Biochemist: The site includes the conserved serine where acyl carrier proteins typically bear their phosphopantetheine arm. Our target is one from Bacillaceae: MEINNECFIKILKQFVKQDIEDNWETNLGDLGIDSMASIEVLLEIEENYNISFPDELLTADTFSSAKSLWESLELLLVNEGSENEGIV
The starting binder is a nanobody: QVQLQESGGGLVQPGGSLRLSCTASESIDIIYRVGWYRQISGKERELVARIRILRGRPDYSDSVKGRFTITRDNTKNTVYLQMNSLKRGDTAVYYCNAIYFKGGDVEIIWGQGTQVTVSS

In silico complex, binder last:
Amino acid sequence: MEINNECFIKILKQFVKQDIEDNWETNLGDLGIDSMASIEVLLEIEENYNISFPDELLTADTFSSAKSLWESLELLLVNEGSENEGIV
Amino acid sequence: QVQLQESGGGLVQPGGSLRLSCTASESIDIIYRVGWYRQISGKERELVARIRILRGRPDYSDSVKGRFTITRDNTKNTVYLQMNSLKRGDTAVYYCNAIYFKGGDVEIIWGQGTQVTVSS
């Protein structure tokens, strides 16, 4: 079992009133996440997971839904988990 | 539409210092991150330093840690790269980019670049 998304969901709940699990594929803009909120979400994710999104993942598709955003984050966490801290 | 203007490049001797500036045409409140990159002749563009605008958290490549410092001045919509202890290997065209969010879109924009030449 890879990586649970509890922390990620908790972060999104700070910005979205609707149930995240029931709206996993709903457009984040339709859930009220505007440009500033998108930046805040991104910053919260990076701080809580101690990661940095590469430019390649910073696309409209990534931020279209909680699912898309989580899948991008999960990719980074898998890669980081397979590599040693302090490399690069 | 956000545009970036770099300045501060030039010719400097080894051991010298330069400060690059990257000024945004609009308020940087909608900018998630500004980065400085460089392209050494014959190589791919590489990250030098980047900073999250709202929280000021910088990252540096290993080759510049301890010599370069990235800072922001939100009141001037400007990010600076202070480059100290310059080496001939730092000769490159330096570019800034910005990643910002607008209307549900994520945009990455680049400046025109500024030449830094370290030579005696």
């Amino acid at each position: 079992m890879e990586i649970n998304n509890e922390c990620f969901i908790k972060i999104l709940k700070q910005f979205v009133k609707q149930d995240i699990e029931d709206n996993w594929e709903t457009n984040l803009g339709d859930l009220g996440i505007d440009s500033m909120a998108s930046i805040e979400v991104l910053l919260e994710i990076e701080e809580n997971y101690n990661i940095s999104f590469p430019d390649e993942l910073l696309t409209a598709d990534t931020f279209s839904s909680a699912k898309s955003l989580w899948e991008s984050l999960e990719l980074l966490l898998v890669n980081e988990g397979s590599e040693n801290e302090g490399i690069v | 539409q956000v545009q970036l203007q770099e300045s501060g490049g030039g010719l400097v001797q080894p051991g010298g210092s330069l400060r690059l500036s990257c000024t945004a045409s609009e308020s940087i409140d909608i900018i998630y991150r500004v980065g400085w990159y460089r392209q050494i002749s014959g190589k791919e563009r590489e990250l030098v330093a980047r900073i999250r605008i709202l929280r000021g958290r910088p990252d540096y490549s290993d080759s510049v840690k301890g010599r370069f410092t990235i800072t922001r001045d939100n009141t001037k919509n400007t990010v600076y790269l202070q480059m100290n202890s310059l080496k001939r290997g730092d000769t490159a065209v330096y570019y800034c980019n910005a990643i910002y969010f607008k209307g549900g879109d994520v945009e990455i924009i680049w400046g025109q670049g500024t030449q830094v030449t370290v030579s005696s």
What evidence are we discussing?

Structural biologist: Every structure and outcome here is a computational prediction, and none comes from an assay. Numbering runs sequentially along each chain, with no antibody scheme. That serine is the target's Ser35.

Biochemist: What does D29I do in CDR1?

Structural biologist: Predicted affinity is essentially unchanged, so the starting design remains the current lead. Aspartate grazes the target's Met36 and Ile39, and isoleucine only Met36.

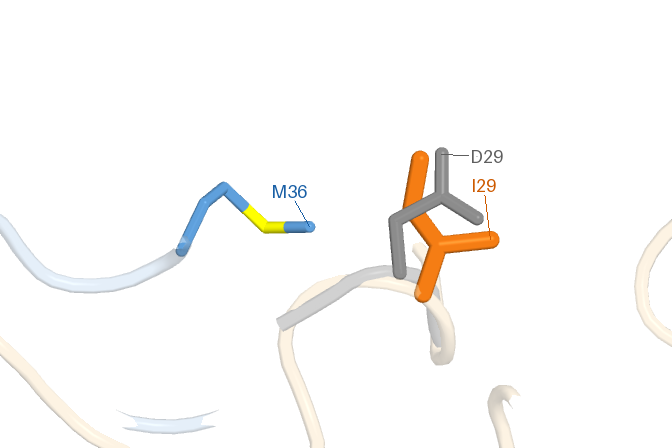
D29I beside Met36, with the old side chain gray, the new one orange and target residues blue. These views use one predicted model apiece and draw its polar contacts as dashes; only those that persist from model to model count as bonds in the text.

Biochemist: And F101G with V106R, in CDR3?

Structural biologist: Predicted affinity is far lower. The binder's Phe101 lies against the target's Ser35, Ser38, Ile39, Leu42 and Phe63, and its Val106 against Leu58, Thr59 and Phe63. The variant has no reliable pose. Removing a ring and bringing charge to a greasy surface could each be responsible.

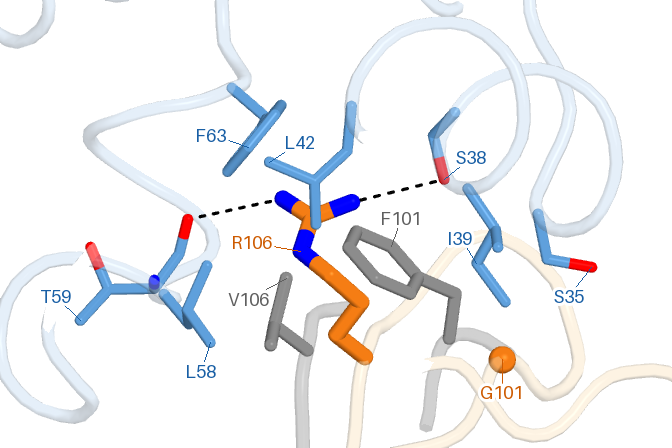
F101G and V106R with target residues Ile39, Leu42, Leu58 and Phe63.

Biochemist: What about R33M in CDR1?

Structural biologist: That lowers predicted affinity. Arginine forms a salt bridge with the target's Asp55 and a hydrogen bond to its Phe53 backbone. Uncharged methionine finds no lasting contact, and the binder's Asn97 also loses its bond to Asp55.

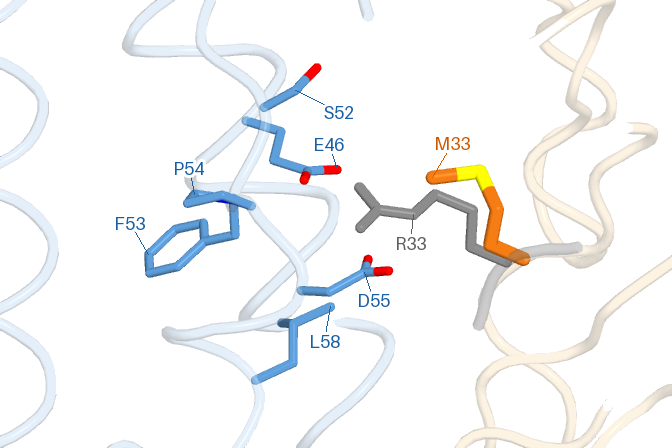
R33M near the target's Phe53 and Asp55.

Biochemist: How does L54G fare in CDR2?

Structural biologist: It has lower predicted affinity. Leucine rests on the target's Ile39 and Leu43, which glycine cannot cover. A new backbone hydrogen bond from the binder's Gly104 to the target's Ser35 apparently fails to compensate.

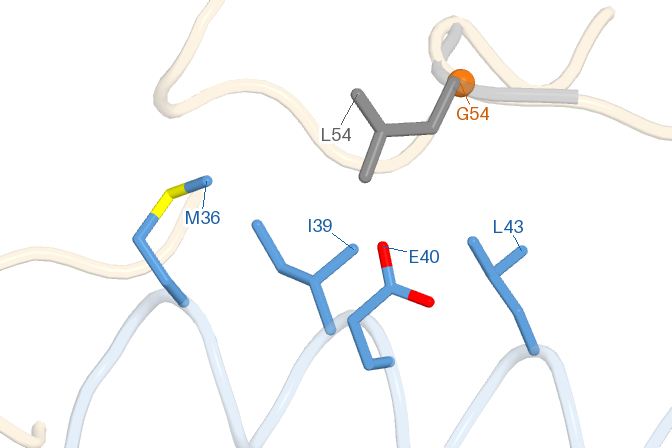
L54G facing the target's Ile39 and Leu43.

Biochemist: And I99T in CDR3?

Structural biologist: Predicted affinity holds steady, and the current lead stays. Isoleucine touches the target's Asp55 and Leu58. Threonine keeps only Leu58, which seems to suffice.

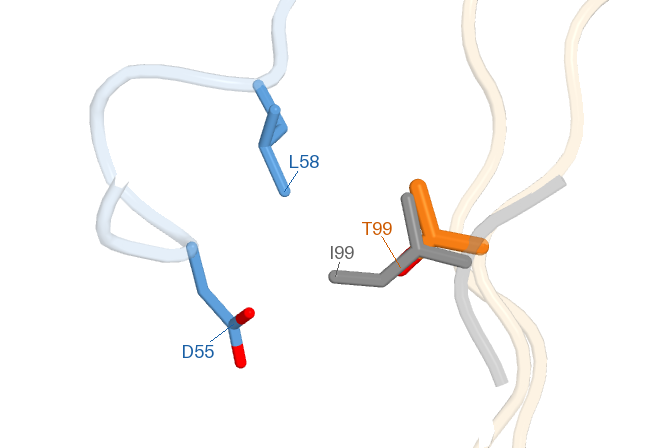
I99T beside the target's Asp55 and Leu58.

Biochemist: What follows from Y32H in CDR1?

Structural biologist: A far lower predicted affinity. Tyrosine nestles among the target's Ile39, Leu42, Leu43, Glu46 and Leu58, and hydrogen-bonds to Glu46. With histidine, no dependable pose emerges. Its smaller, more polar ring probably cannot do both jobs.

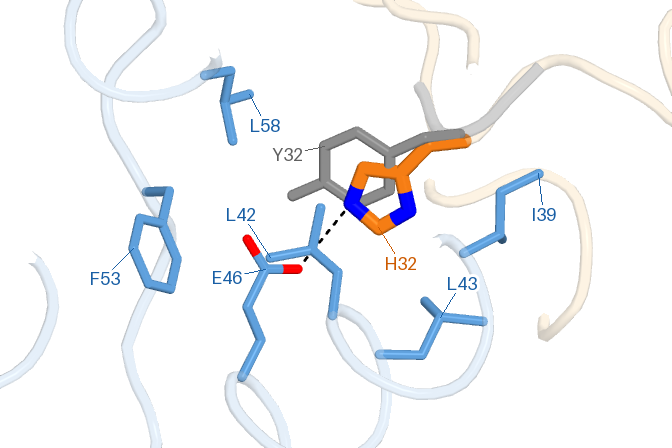
Y32H amid the target's Ile39, Leu42, Leu43, Glu46 and Leu58.

Biochemist: Suppose we combine D29S and I30S in that loop?

Structural biologist: Predicted affinity hardly moves, and neither is kept. The original residues only skim the target's Met36 and Ile39, as the serines do, so there is presumably little to lose.

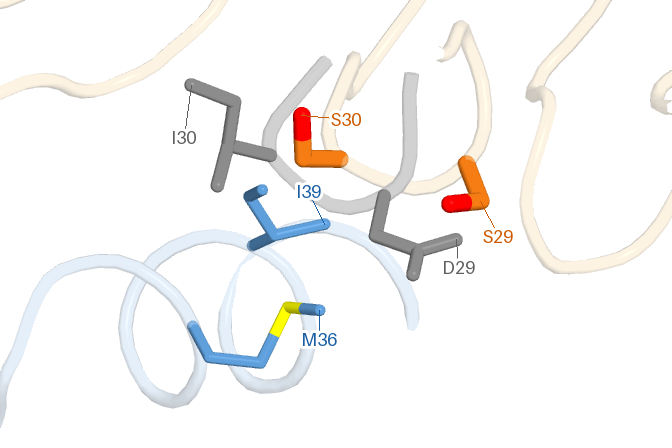
D29S and I30S near the target's Met36 and Ile39.

Biochemist: What about G104T in CDR3?

Structural biologist: Predicted affinity is far higher, making this the current lead. Glycine merely brushes the target's Ser35 and Ala60, whereas threonine settles against its Leu28, Ile33 and Phe63, probably filling unused hydrophobic space. The binder's Ile30 now rests on Ser35, and its Gly103 backbone hydrogen-bonds to the target's Ser38. Hydrogen bonds from the binder's Arg33 and Asn97, to the target's Phe53 and Asp55 respectively, disappear.

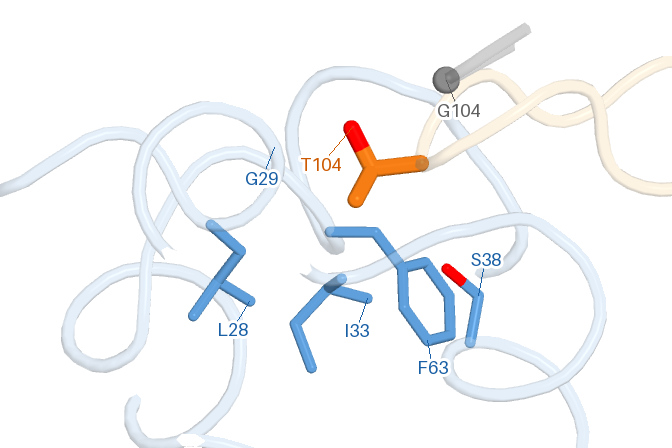
G104T with the target's Leu28, Ile33 and Phe63.

Biochemist: How does D29P compare with that?

Structural biologist: Predicted affinity is about the same, so aspartate stays. Proline gives up the faint contacts with the target's Met36 and Ile39. The binder's Arg33, Arg50 and Asn97 regain hydrogen bonds, with no evident benefit.

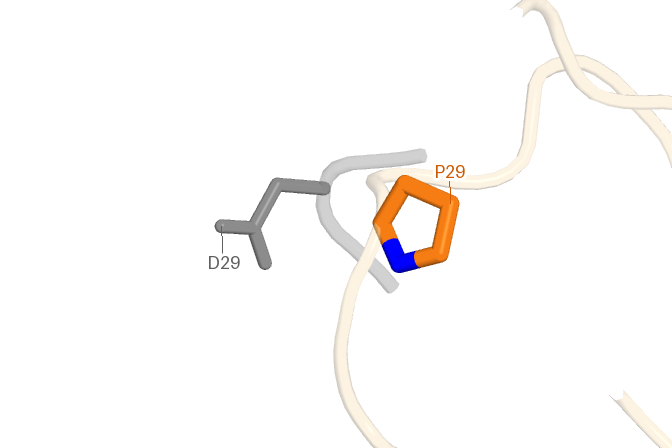
D29P, with the old binder laid onto the new pose and no target residue close enough to draw.

Biochemist: And V106T in CDR3?

Structural biologist: Here predicted affinity is lower. Threonine keeps valine's contacts with the target's Leu58 and Phe63 and hydrogen-bonds to the Leu58 backbone, but loses Thr59. The binder's Arg33 and Arg50 gain hydrogen bonds, while its Arg55 stops leaning on the target's Glu47. The two side chains are similar in shape, so I infer that this spot prefers a methyl to a hydroxyl.

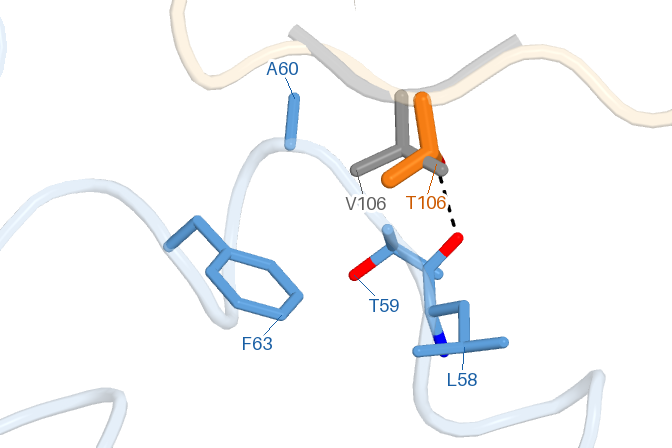
V106T against the target's Leu58, Thr59 and Phe63.

Biochemist: What does D29L give?

Structural biologist: Higher predicted affinity, and it becomes the current lead. Leucine grazes the target's Met36 and Ile39 just as aspartate does, while the binder's Leu54 gains contact with the target's Glu40. That scarcely explains the result. Nor does losing the charge, since the isoleucine, serine and proline variants bring no gain.

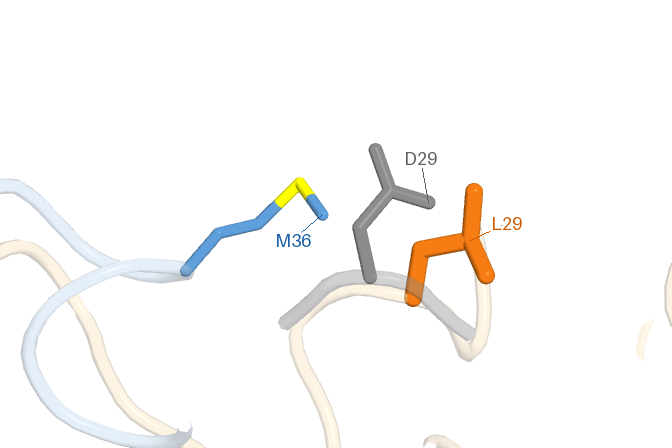
D29L beside the target's Met36.

Biochemist: And R52Y in CDR2 together with K102F in CDR3?

Structural biologist: Predicted affinity is higher again, and the current lead takes both. Arginine touches the target's Leu43, forms a salt bridge with Glu46 and hydrogen-bonds to Ser52, while tyrosine only skims all three. At binder position 102, lysine and phenylalanine alike just brush the target's Ser35. The binder's Leu54, Arg55 and Phe101 each shed a contact too. The contacts leave the gain unexplained, and neither replacement can be credited alone.

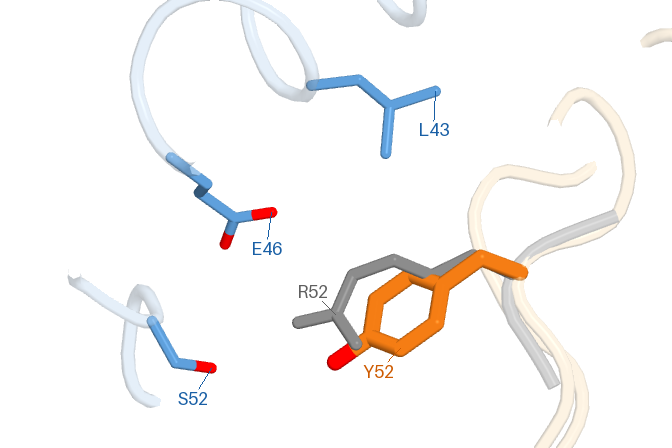
R52Y near the target's Leu43, Glu46 and Ser52.

Biochemist: What happens with F101Y?

Structural biologist: Predicted affinity is far lower. Both rings sit against the target's Ser38, Ile39, Leu42 and Phe63, with a backbone hydrogen bond to Ser35. The binder's Val106 loses the target's Leu58, which seems too little to explain so large a drop. Perhaps the added hydroxyl is costly to bury.

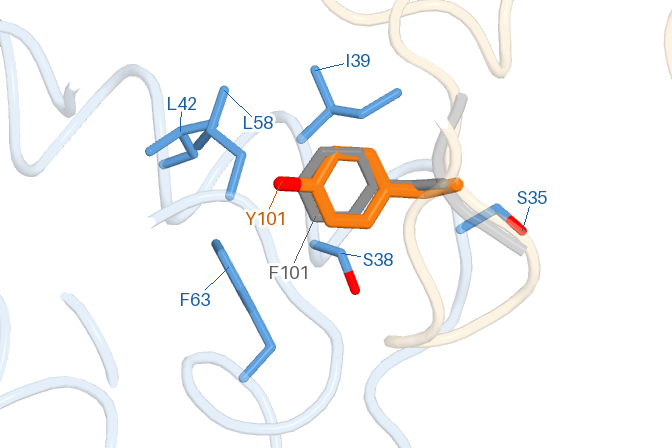
F101Y among the target's Ser38, Ile39, Leu42 and Phe63.

Biochemist: How about I31W in CDR1 with L54A in CDR2?

Structural biologist: The pair has lower predicted affinity. Tryptophan, like isoleucine, hardly reaches the target's Ile39. Leucine now covers the target's Met36 and Ile39, whereas alanine only grazes Ile39, Glu40 and Leu43. That echoes L54G, though tryptophan may share the blame.

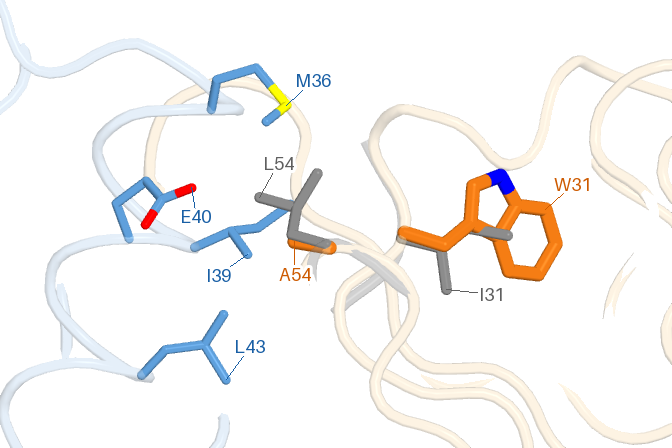
I31W and L54A with the target's Met36, Ile39, Glu40 and Leu43.

Biochemist: And F101E?

Structural biologist: Predicted affinity ends up far lower, and no trustworthy pose is found. A carboxylate is probably a poor substitute for a ring against the target's hydrophobic Ile39, Leu42 and Phe63.

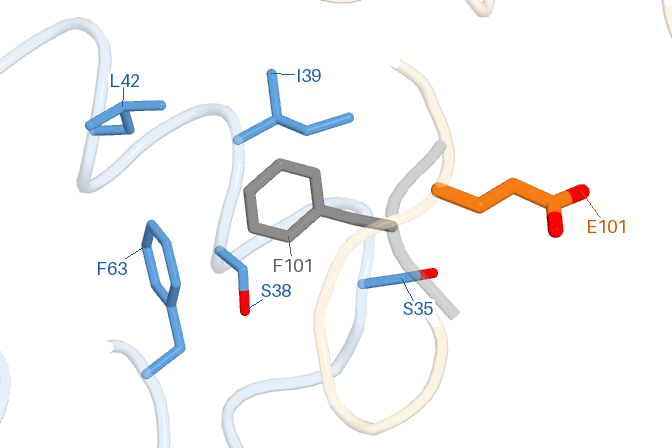
F101E with the target's Ile39, Leu42 and Phe63.

Biochemist: What does I30T do in CDR1?

Structural biologist: It lowers predicted affinity. Both side chains rest on the target's Ser35, and the binder's Leu54, Phe101 and Ile108 even gain contacts, so the interface offers no clear reason. The earlier serine is tolerated, but in a paired variant and before this position leans on Ser35.

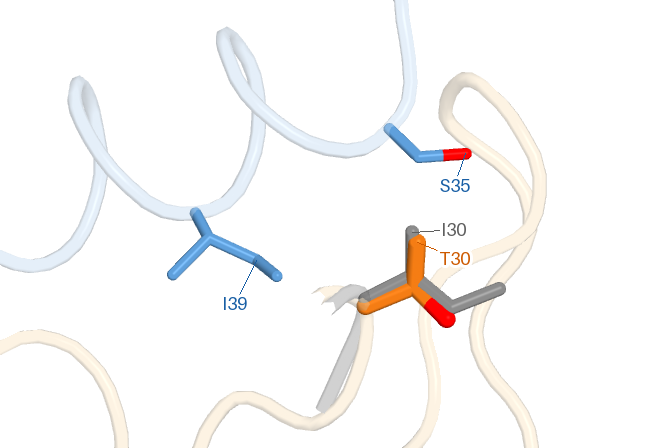
I30T near the target's Ser35 and Ile39.

Biochemist: What about F101L?

Structural biologist: Predicted affinity comes out far lower. Leucine keeps the backbone bond to the target's Ser35 and the contacts with Ser38 and Ile39, but misses Leu42 and Phe63. The binder's Ile30 also leaves Ser35, and new hydrogen bonds from its Arg33, Tyr37 and Tyr52 do not rescue it. The pocket seems to need the ring's reach as well as its hydrophobicity.

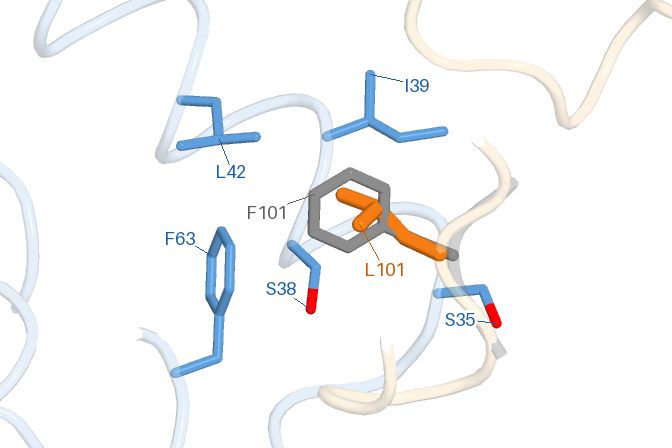
F101L with the target's Ser38, Ile39, Leu42 and Phe63.

Biochemist: And T104P?

Structural biologist: That variant's predicted affinity is lower. Proline keeps the target's Leu28 and Phe63 but trades Ile33 for Gly29. It may fill the hollow less well than threonine, or constrain the loop.

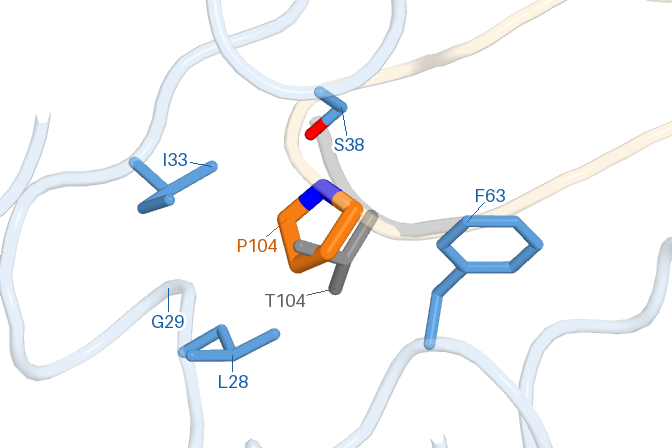
T104P beside the target's Leu28, Gly29, Ile33 and Phe63.

Biochemist: Which design is best overall?

Structural biologist: The one carrying D29L, R52Y, K102F and G104T, with a confidently modelled interface and far higher predicted affinity than the start: QVQLQESGGGLVQPGGSLRLSCTASESILIIYRVGWYRQISGKERELVARIYILRGRPDYSDSVKGRFTITRDNTKNTVYLQMNSLKRGDTAVYYCNAIYFFGTDVEIIWGQGTQVTVSS

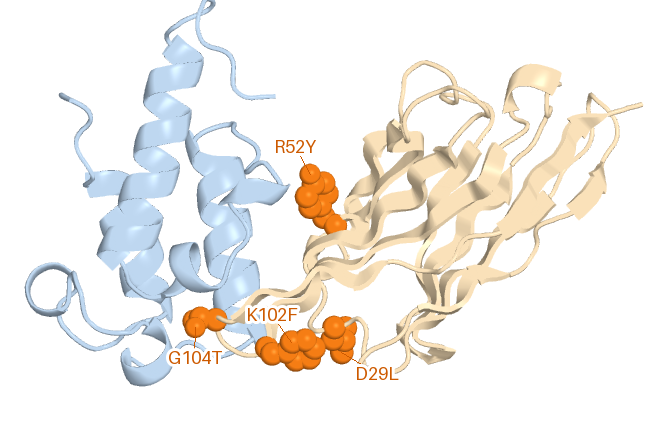
The final complex, with the target pale blue, the binder pale orange and the changed side chains as orange spheres.

Biochemist: So what does this target want from a binder?

Structural biologist: The predictions favor close-fitting cover of its hydrophobic face. The binder's Tyr32 spans the target's Ile39, Leu42 and Leu43 while bonding to Glu46, and its Phe101 reaches Leu42 and Phe63. Binder position 104 favors threonine against the target's Leu28, Ile33 and Phe63, position 106 valine against Leu58 and Thr59, and position 54 leucine over Met36 and Ile39. At the acidic edge, the binder's Arg33 pairs with the target's Asp55, and its Arg55 with Glu44 and Glu47. Leu29, Ile30 and the Tyr52 and Phe102 pair are also favored in the binder, for unclear reasons. The predictions argue against shrinking Tyr32, Leu54 or Phe101, adding polarity at 101 or 106, removing Arg33's charge, or trading snug packing for extra hydrogen bonds.